The target was the 23S ribosomal RNA m(1)G 745 methyltransferase from Ligilactobacillus.

Target sequence: MKKIDRAKLFIQNNMEIFRCPFCQNKITSLQDNSIVCINGHVINLNKKGTLHLLTHGVRSDYDNKELWNARRTLLQAGLFSPIIEQIIKELPAKKLKIIDVGCGEGTPLINLAKSREKYNDTLIGFDISKDAINLATQNELHPFFCIADLANLPFMDNSIDAIIDIFSPSSYGEFLRVLKNEGKLYKVIPNANYLIELRHLLYGDTGSRKSSYSNDKVLNLFSKHFPNFESKRIRYKFNLTPENFKNLLLMTPLSWGASNEQSEYARQNPLNEITVDVTLLIA

Starting minibinder: SRLERFIKWLRYFLSQVAGMSPVVLALGMIYLAKEYGIDPEDVKDEVESLVGDFDLEEIMEMTEEELEEKLEEHDFDIHSWIAENRPELSD

Predicted starting complex, target first:
Amino acid sequence: MKKIDRAKLFIQNNMEIFRCPFCQNKITSLQDNSIVCINGHVINLNKKGTLHLLTHGVRSDYDNKELWNARRTLLQAGLFSPIIEQIIKELPAKKLKIIDVGCGEGTPLINLAKSREKYNDTLIGFDISKDAINLATQNELHPFFCIADLANLPFMDNSIDAIIDIFSPSSYGEFLRVLKNEGKLYKVIPNANYLIELRHLLYGDTGSRKSSYSNDKVLNLFSKHFPNFESKRIRYKFNLTPENFKNLLLMTPLSWGASNEQSEYARQNPLNEITVDVTLLIA
Amino acid sequence: SRLERFIKWLRYFLSQVAGMSPVVLALGMIYLAKEYGIDPEDVKDEVESLVGDFDLEEIMEMTEEELEEKLEEHDFDIHSWIAENRPELSD
Repeated sequence: MKKIDRAKLFIQNNMEIFRCPFCQNKITSLQDNSIVCINGHVINLNKKGTLHLLTHGVRSDYDNKELWNARRTLLQAGLFSPIIEQIIKELPAKKLKIIDVGCGEGTPLINLAKSREKYNDTLIGFDISKDAINLATQNELHPFFCIADLANLPFMDNSIDAIIDIFSPSSYGEFLRVLKNEGKLYKVIPNANYLIELRHLLYGDTGSRKSSYSNDKVLNLFSKHFPNFESKRIRYKFNLTPENFKNLLLMTPLSWGASNEQSEYARQNPLNEITVDVTLLIA
Repeated sequence: SRLERFIKWLRYFLSQVAGMSPVVLALGMIYLAKEYGIDPEDVKDEVESLVGDFDLEEIMEMTEEELEEKLEEHDFDIHSWIAENRPELSD
């Protein structure tokens, strides 16, 4: 089945979930390769089976295929696998409508889809990056992927059972708007020791920021919107091949602030393991 | 240079939130400048170029605490972005 035909089938079966980004009203039909809202806005489905659900252009040349390919290689090698496994354990054992906020190149959501295949979940991944979403659609068994904005979620009120947010920015008002009454947010944030070996390799004892890192401000804001939440720490070491270390340096924003001397030192002193230390918030 | 590397961070930030209003983009960029100890005047032209014809004078005068409050009012958690990206900027 072609990617676009699979996407059309997904939309036909799940049209009630989608909200027009231009007018915030419901989608009423799928005509040829386009969705149409009640107010007549038309959004075309592309050949890769994605929708471009933004109302504004992107002003920055952010997209970088090399960066996204490096990230994909690491995620497919299992960099985040224990995180995904824990989220799967926390999800209800039934059919769910799940969105992945800032899904990137899609590996986490695709792996969740494989593990939960028997539930026939409705799975949507979105990111603002066109290059990331193009990579996400290359998998034969994949969720529906689209380009969308966190601040204007293209989903109807009270339509979603679970929101997954792995290292993505949050719009808690939009999250609360789209979640069903029994729906939950599964948010992953890094702890102080996340990638600590790389930070020490690049920066030593030097702090470049005005203030030190702490989860306190994230938790304070999170608890204002979700006062009853659970948290679980997930900490493990991930073995790095020389190729994966090079990809880690390329793809992580942590390395981009380093001087040329620091970056060259890191390239000549590759790490063979890295710490992943995160907290899963469930609300 | 340090400023050039910081501008790379600003463009990365913009790419994460580019669909948000110009006021959120400006608030976030100026907040990040202050967090890194960068004089907002040094990045004013870059911010104006990225957000368009938006008046930055009021935002440039805000404290970090005021910027955080405004970002929260616009439903944006800047602290999750900082936690996720852990920006470091060496000399």

Every structure and every verdict here came from computation, and none from measurement.

## Glu84 to Pro

What Glu84 to Pro did, basically, was leave predicted binding about where it was. In the binder's sixth helix, glutamate had touched target Phe167 and Ser168, hydrogen-bonding to the latter's backbone. Proline kept Phe167 and met target Pro190 and Tyr194 as the binder shifted. The trade looked even, and the starting design remained the parent.

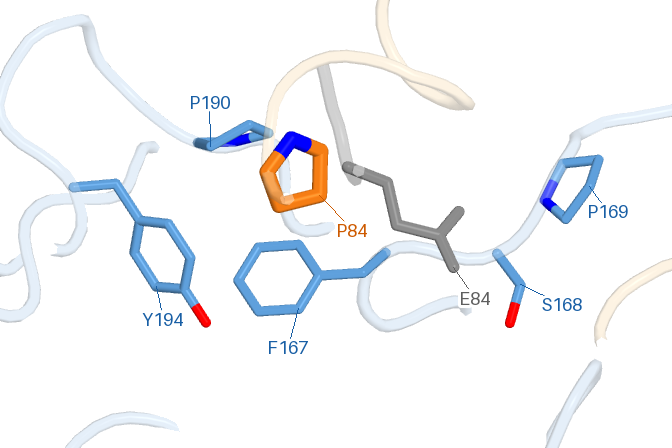
Glu84 to Pro, with the old side chain gray, the new one orange, and target residues including Phe167, Ser168 and Pro190 blue. In every panel, a dashed line is a polar contact in that particular model; the discussion ignores those that don't recur across predictions.

## Met20 to Tyr

The Met20 to Tyr mutant gained predicted affinity and became the parent. Methionine in this binder loop had rested against target Ala151. Tyrosine preserved that contact and added a hydrogen bond to target Ser171, so the benefit probably came from pairing a ring that packs with a polar hydroxyl.

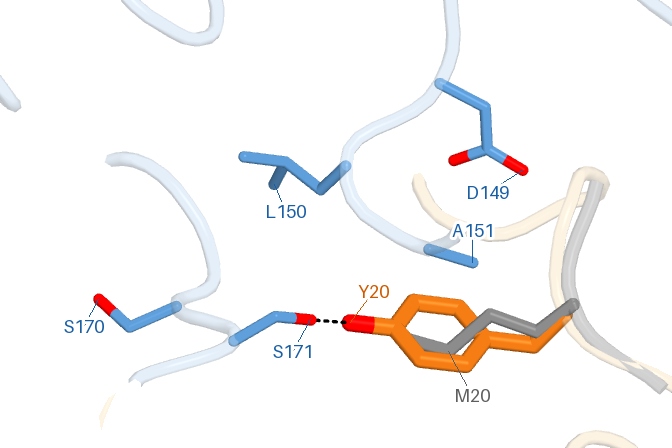
Met20 to Tyr beside target Ala151 and Ser171.

## Gly19 to His

With Gly19 to His built in, the binder was modelled as a looser partner, so glycine stayed. This loop residue had only grazed the target, whereas histidine engaged target His56, Ile128 and Asp149. But next door, binder Tyr20 lost its bond to target Ser171, and binder Val17 left target Pro169. The added bulk apparently disturbed the loop.

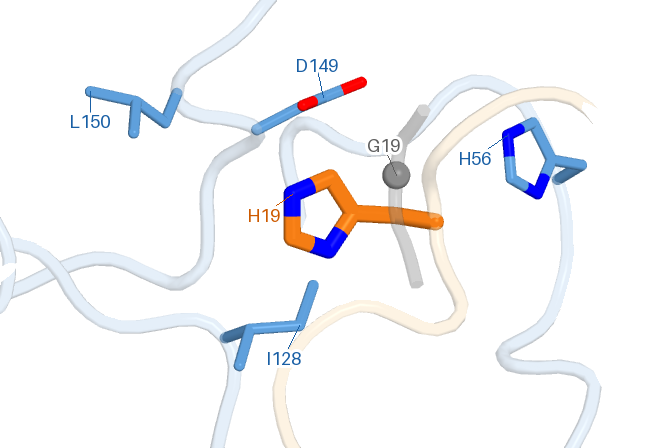
Gly19 to His among target His56, Ile128 and Asp149.

## Glu72 to Arg

Relative to the parent, Glu72 to Arg made a far poorer predicted binder and was dropped. From the fifth helix, glutamate had lain against target Leu221 and formed a salt bridge with target Lys224. Arginine hardly reached the leucine, and the bridge vanished. A positive charge was presumably unwelcome beside that lysine, and two hydrogen bonds to target Ser171 went as well.

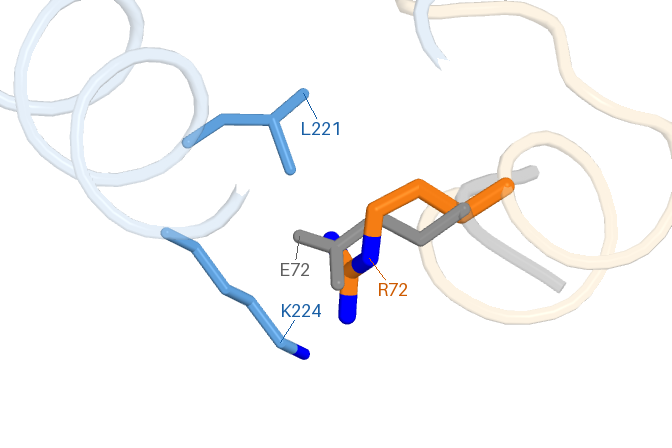
Glu72 to Arg near target Leu221 and Lys224.

## Asp75 to Thr

Next came Asp75 to Thr, and predicted binding worsened sharply. This loop aspartate had hydrogen-bonded to the backbone of target Tyr172, Gly173 and Glu174, while its own backbone bonded to target Ser171. A target helix begins there, and the exposed amides at such a spot generally suit a carboxylate. Neutral, branched threonine made none of those bonds, and aspartate was retained.

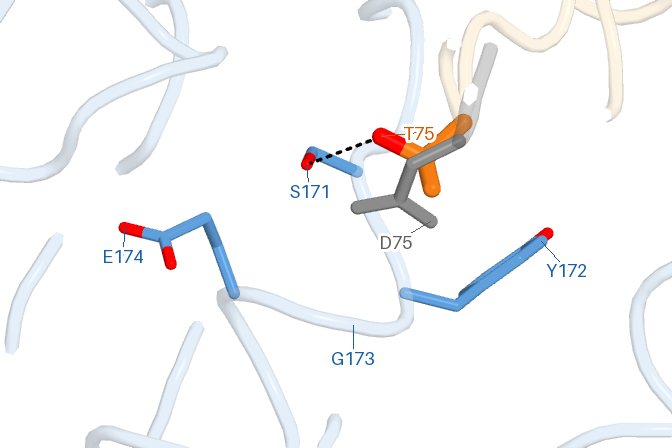
Asp75 to Thr at target Ser171 through Glu174.

## His74 to Asn

What His74 to Asn did to computed binding was essentially nothing. Although this position in the fifth helix adjoined binder Asp75, neither side chain made a lasting contact with the target, which likely explained the indifference. The parent stood.

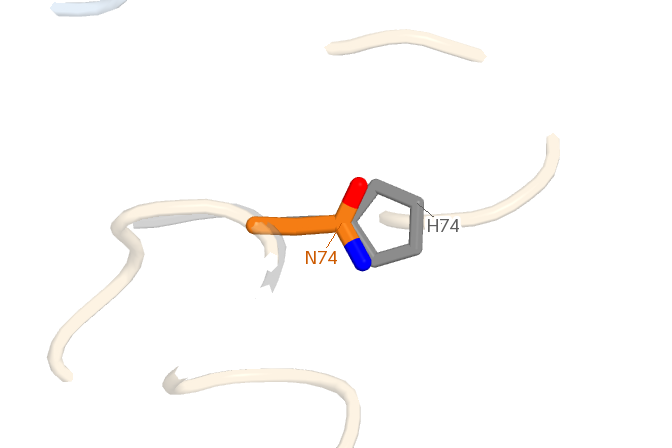
His74 to Asn, with no target residue near enough to draw.

## Glu84 to Ala

The Glu84 to Ala mutant was predicted to gain affinity, and it was carried forward with Tyr20. In this parent, glutamate had merely leaned on target Phe167, and alanine did the same. Elsewhere, the backbone of binder Leu50 gained a bond to target Arg59. The local contacts did not explain the gain. Perhaps removing a charge beside an aromatic ring helped, provided the replacement favored a helix, as alanine does and proline does not.

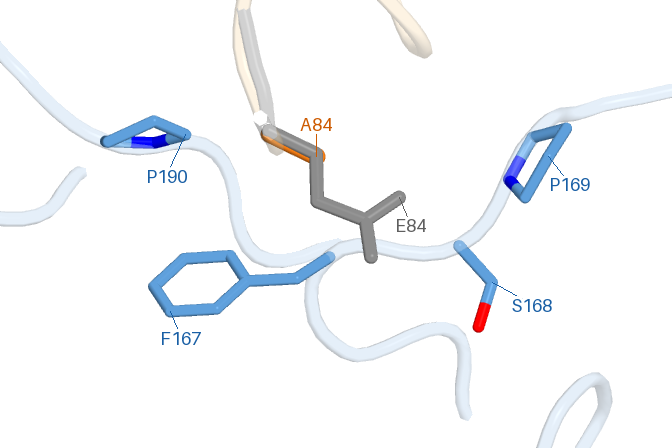
Glu84 to Ala beside target Phe167 and Ser168.

## Asp75 to Ser

When Asp75 to Ser was introduced, the target had a looser partner in the prediction, and the mutant was set aside. Serine only brushed target Ser170 through Tyr172, giving up aspartate's bonds to the start of the helix. Since serine is unbranched, threonine's shape was probably not the whole problem earlier.

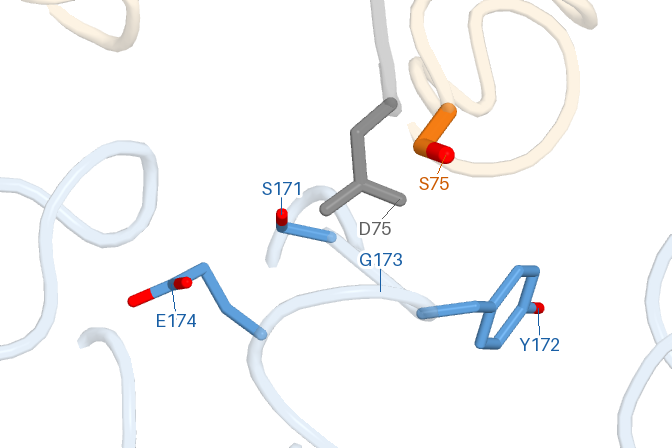
Asp75 to Ser at target Ser171 through Glu174.

## Asp75 to Tyr

Compared with the parent, Asp75 to Tyr gave a much poorer predicted binder. The ring settled against target His225, abandoning aspartate's hydrogen bonds, and binder Tyr20 again let go of target Ser171. Neither small hydroxyl-bearing side chains nor a large one seemed able to replace the carboxylate, and Asp75 stayed.

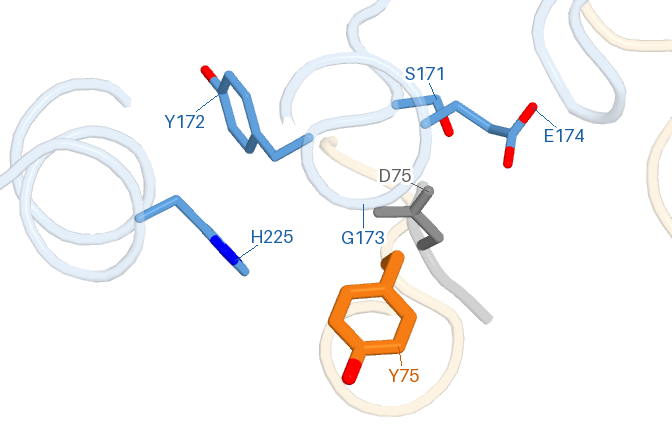
Asp75 to Tyr with target Ser171 through Glu174 and His225.

## Tyr31 to Phe

As for Tyr31 to Phe, predicted binding held, and the parent was unchanged. Tyrosine, in the binder's second helix, had only just reached target Lys217, and without the hydroxyl no stable contact remained. A few contacts elsewhere also disappeared, at no evident cost.

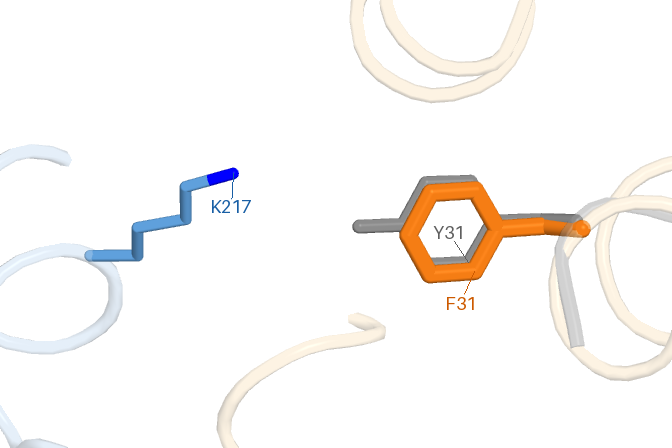
Tyr31 to Phe near target Lys217.

## His79 to Ile

What His79 to Ile did was reduce predicted binding, so histidine was kept. From the sixth helix, both side chains sat against target Lys217 and Val218. The only loss was a bond from the backbone of binder Ala18 to target His56. The flat ring may have fitted better than a branched chain, but the contacts left the reason unclear.

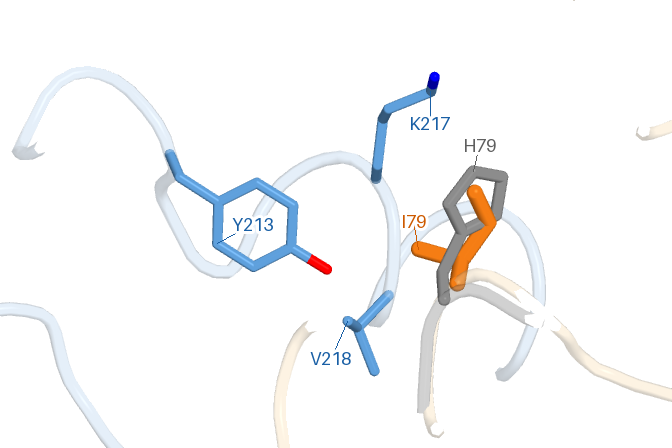
His79 to Ile among target Tyr213, Lys217 and Val218.

## Gly52 to Arg

The Gly52 to Arg mutant kept roughly the parent's predicted affinity and was not adopted. This loop glycine had skimmed target Arg59, and arginine found no steady partner. Binder Leu50 lost its backbone bond to that same target residue, suggesting that this bond mattered little.

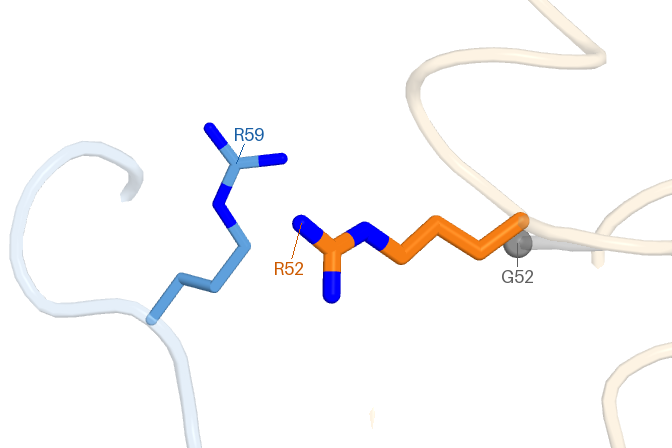
Gly52 to Arg near target Arg59.

## Pro87 to Ile

With Pro87 to Ile in place, the binder was modelled as a tighter partner, and the mutation joined Tyr20 and Ala84 in the parent. Proline, in the binder's tail, had made no persistent contact. Isoleucine nestled against target Pro253, and the backbone of binder Glu88 gained a bond to target Tyr203. Hydrophobic packing and a less constrained backbone plausibly outweighed losses elsewhere, including binder Trp9's contact with target Trp256.

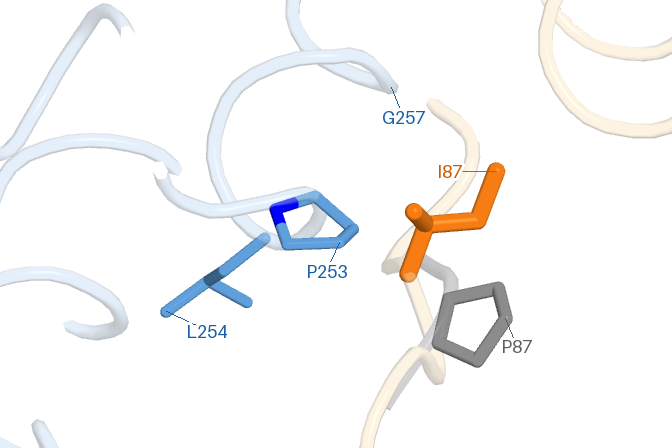
Pro87 to Ile beside target Pro253, Leu254 and Gly257.

## Asp91 to Asn

Relative to the parent, Asp91 to Asn made an equivalent predicted binder and was not retained. At the binder's very end, aspartate had scarcely touched target Ser259, and asparagine held on to nothing. The side chain's charge appeared dispensable.

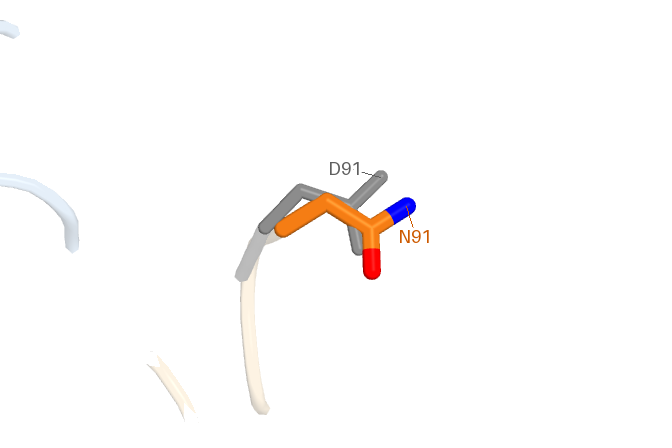
Asp91 to Asn, with no target residue close enough to show.

## Ala18 to Phe

In the case of Ala18 to Phe, computed binding held steady, and alanine stayed. Alanine's backbone had hydrogen-bonded to target His56. Phenylalanine gave up that bond and spread across target His56, Val58 and Arg59, so the extra packing from this loop may simply have offset the loss.

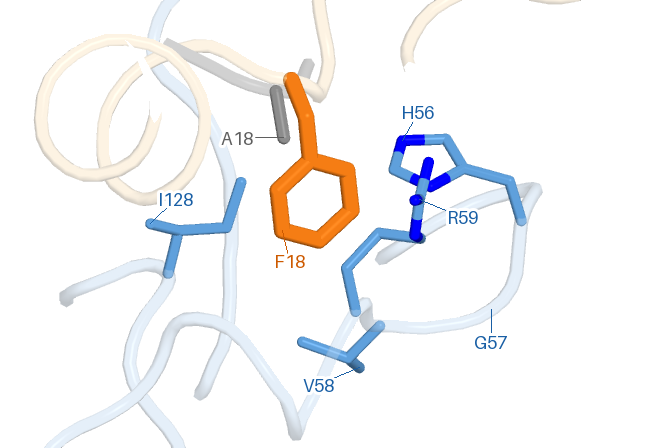
Ala18 to Phe alongside target His56, Val58 and Arg59.

## Arg86 to Asp

What Arg86 to Asp did, overall, was leave predicted binding much as it was. In the binder's tail, arginine had bonded to the backbone of target Ala192 and touched target Tyr213, despite the like charge of nearby target Arg199. Aspartate instead formed a salt bridge with Arg199 and a backbone bond with target Leu254. But binder Ile87 came away from target Pro253, perhaps cancelling the benefit. The parent kept arginine.

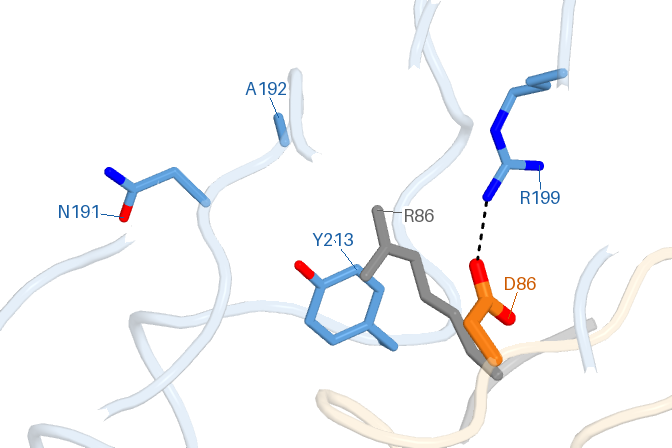
Arg86 to Asp among target Ala192, Arg199 and Tyr213.

## Gly19 to Arg

The Gly19 to Arg mutant lost predicted affinity and was discarded. Where glycine had made only glancing contact, arginine lay across target Leu54, His56, Val58 and Ile128 and bonded to the backbone of target Gly57. Yet, as with histidine, binder Val17 left target Pro169. Glycine's small size or flexibility probably let its neighbors seat better.

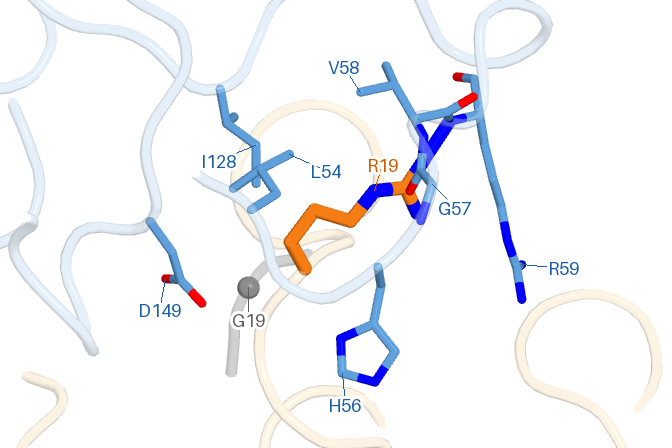
Gly19 to Arg among target Leu54, His56, Gly57, Val58 and Ile128.

## The design and its target

The best design combined Met20 to Tyr, Glu84 to Ala and Pro87 to Ile. It was predicted to bind far better than the start, with a confidently modelled interface.

Final sequence: SRLERFIKWLRYFLSQVAGYSPVVLALGMIYLAKEYGIDPEDVKDEVESLVGDFDLEEIMEMTEEELEEKLEEHDFDIHSWIAANRIELSD

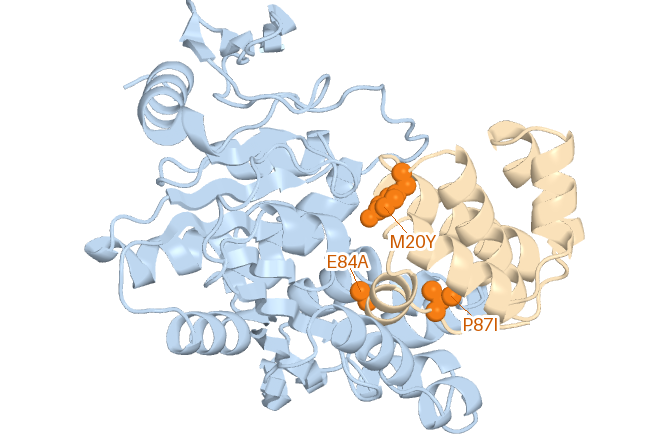
The final complex, with the target pale blue, the binder pale orange, and side chains differing from the start as orange spheres.

So what did this target want? Above all, the predictions favored two acidic binder residues: Asp75, capping the target helix at Tyr172 through Glu174, and Glu72, paired with target Lys224. Binder Asp77 also bonded to target Ser170 and Tyr172, though it was never varied.

Around those anchors, the predictions favored tyrosine at binder position 20 to reach target Ser171, alanine at 84 against target Phe167, and hydrophobic isoleucine at 87 against target Pro253. They preferred histidine to isoleucine at 79, and glycine at 19. The mutations tried at binder positions 18, 31, 52, 74, 86 and 91 made little difference.

The things to avoid, by these predictions, were reversing the charge at 72, removing the carboxylate at 75, and adding bulk at 19, where new contacts came at the expense of those the loop already made.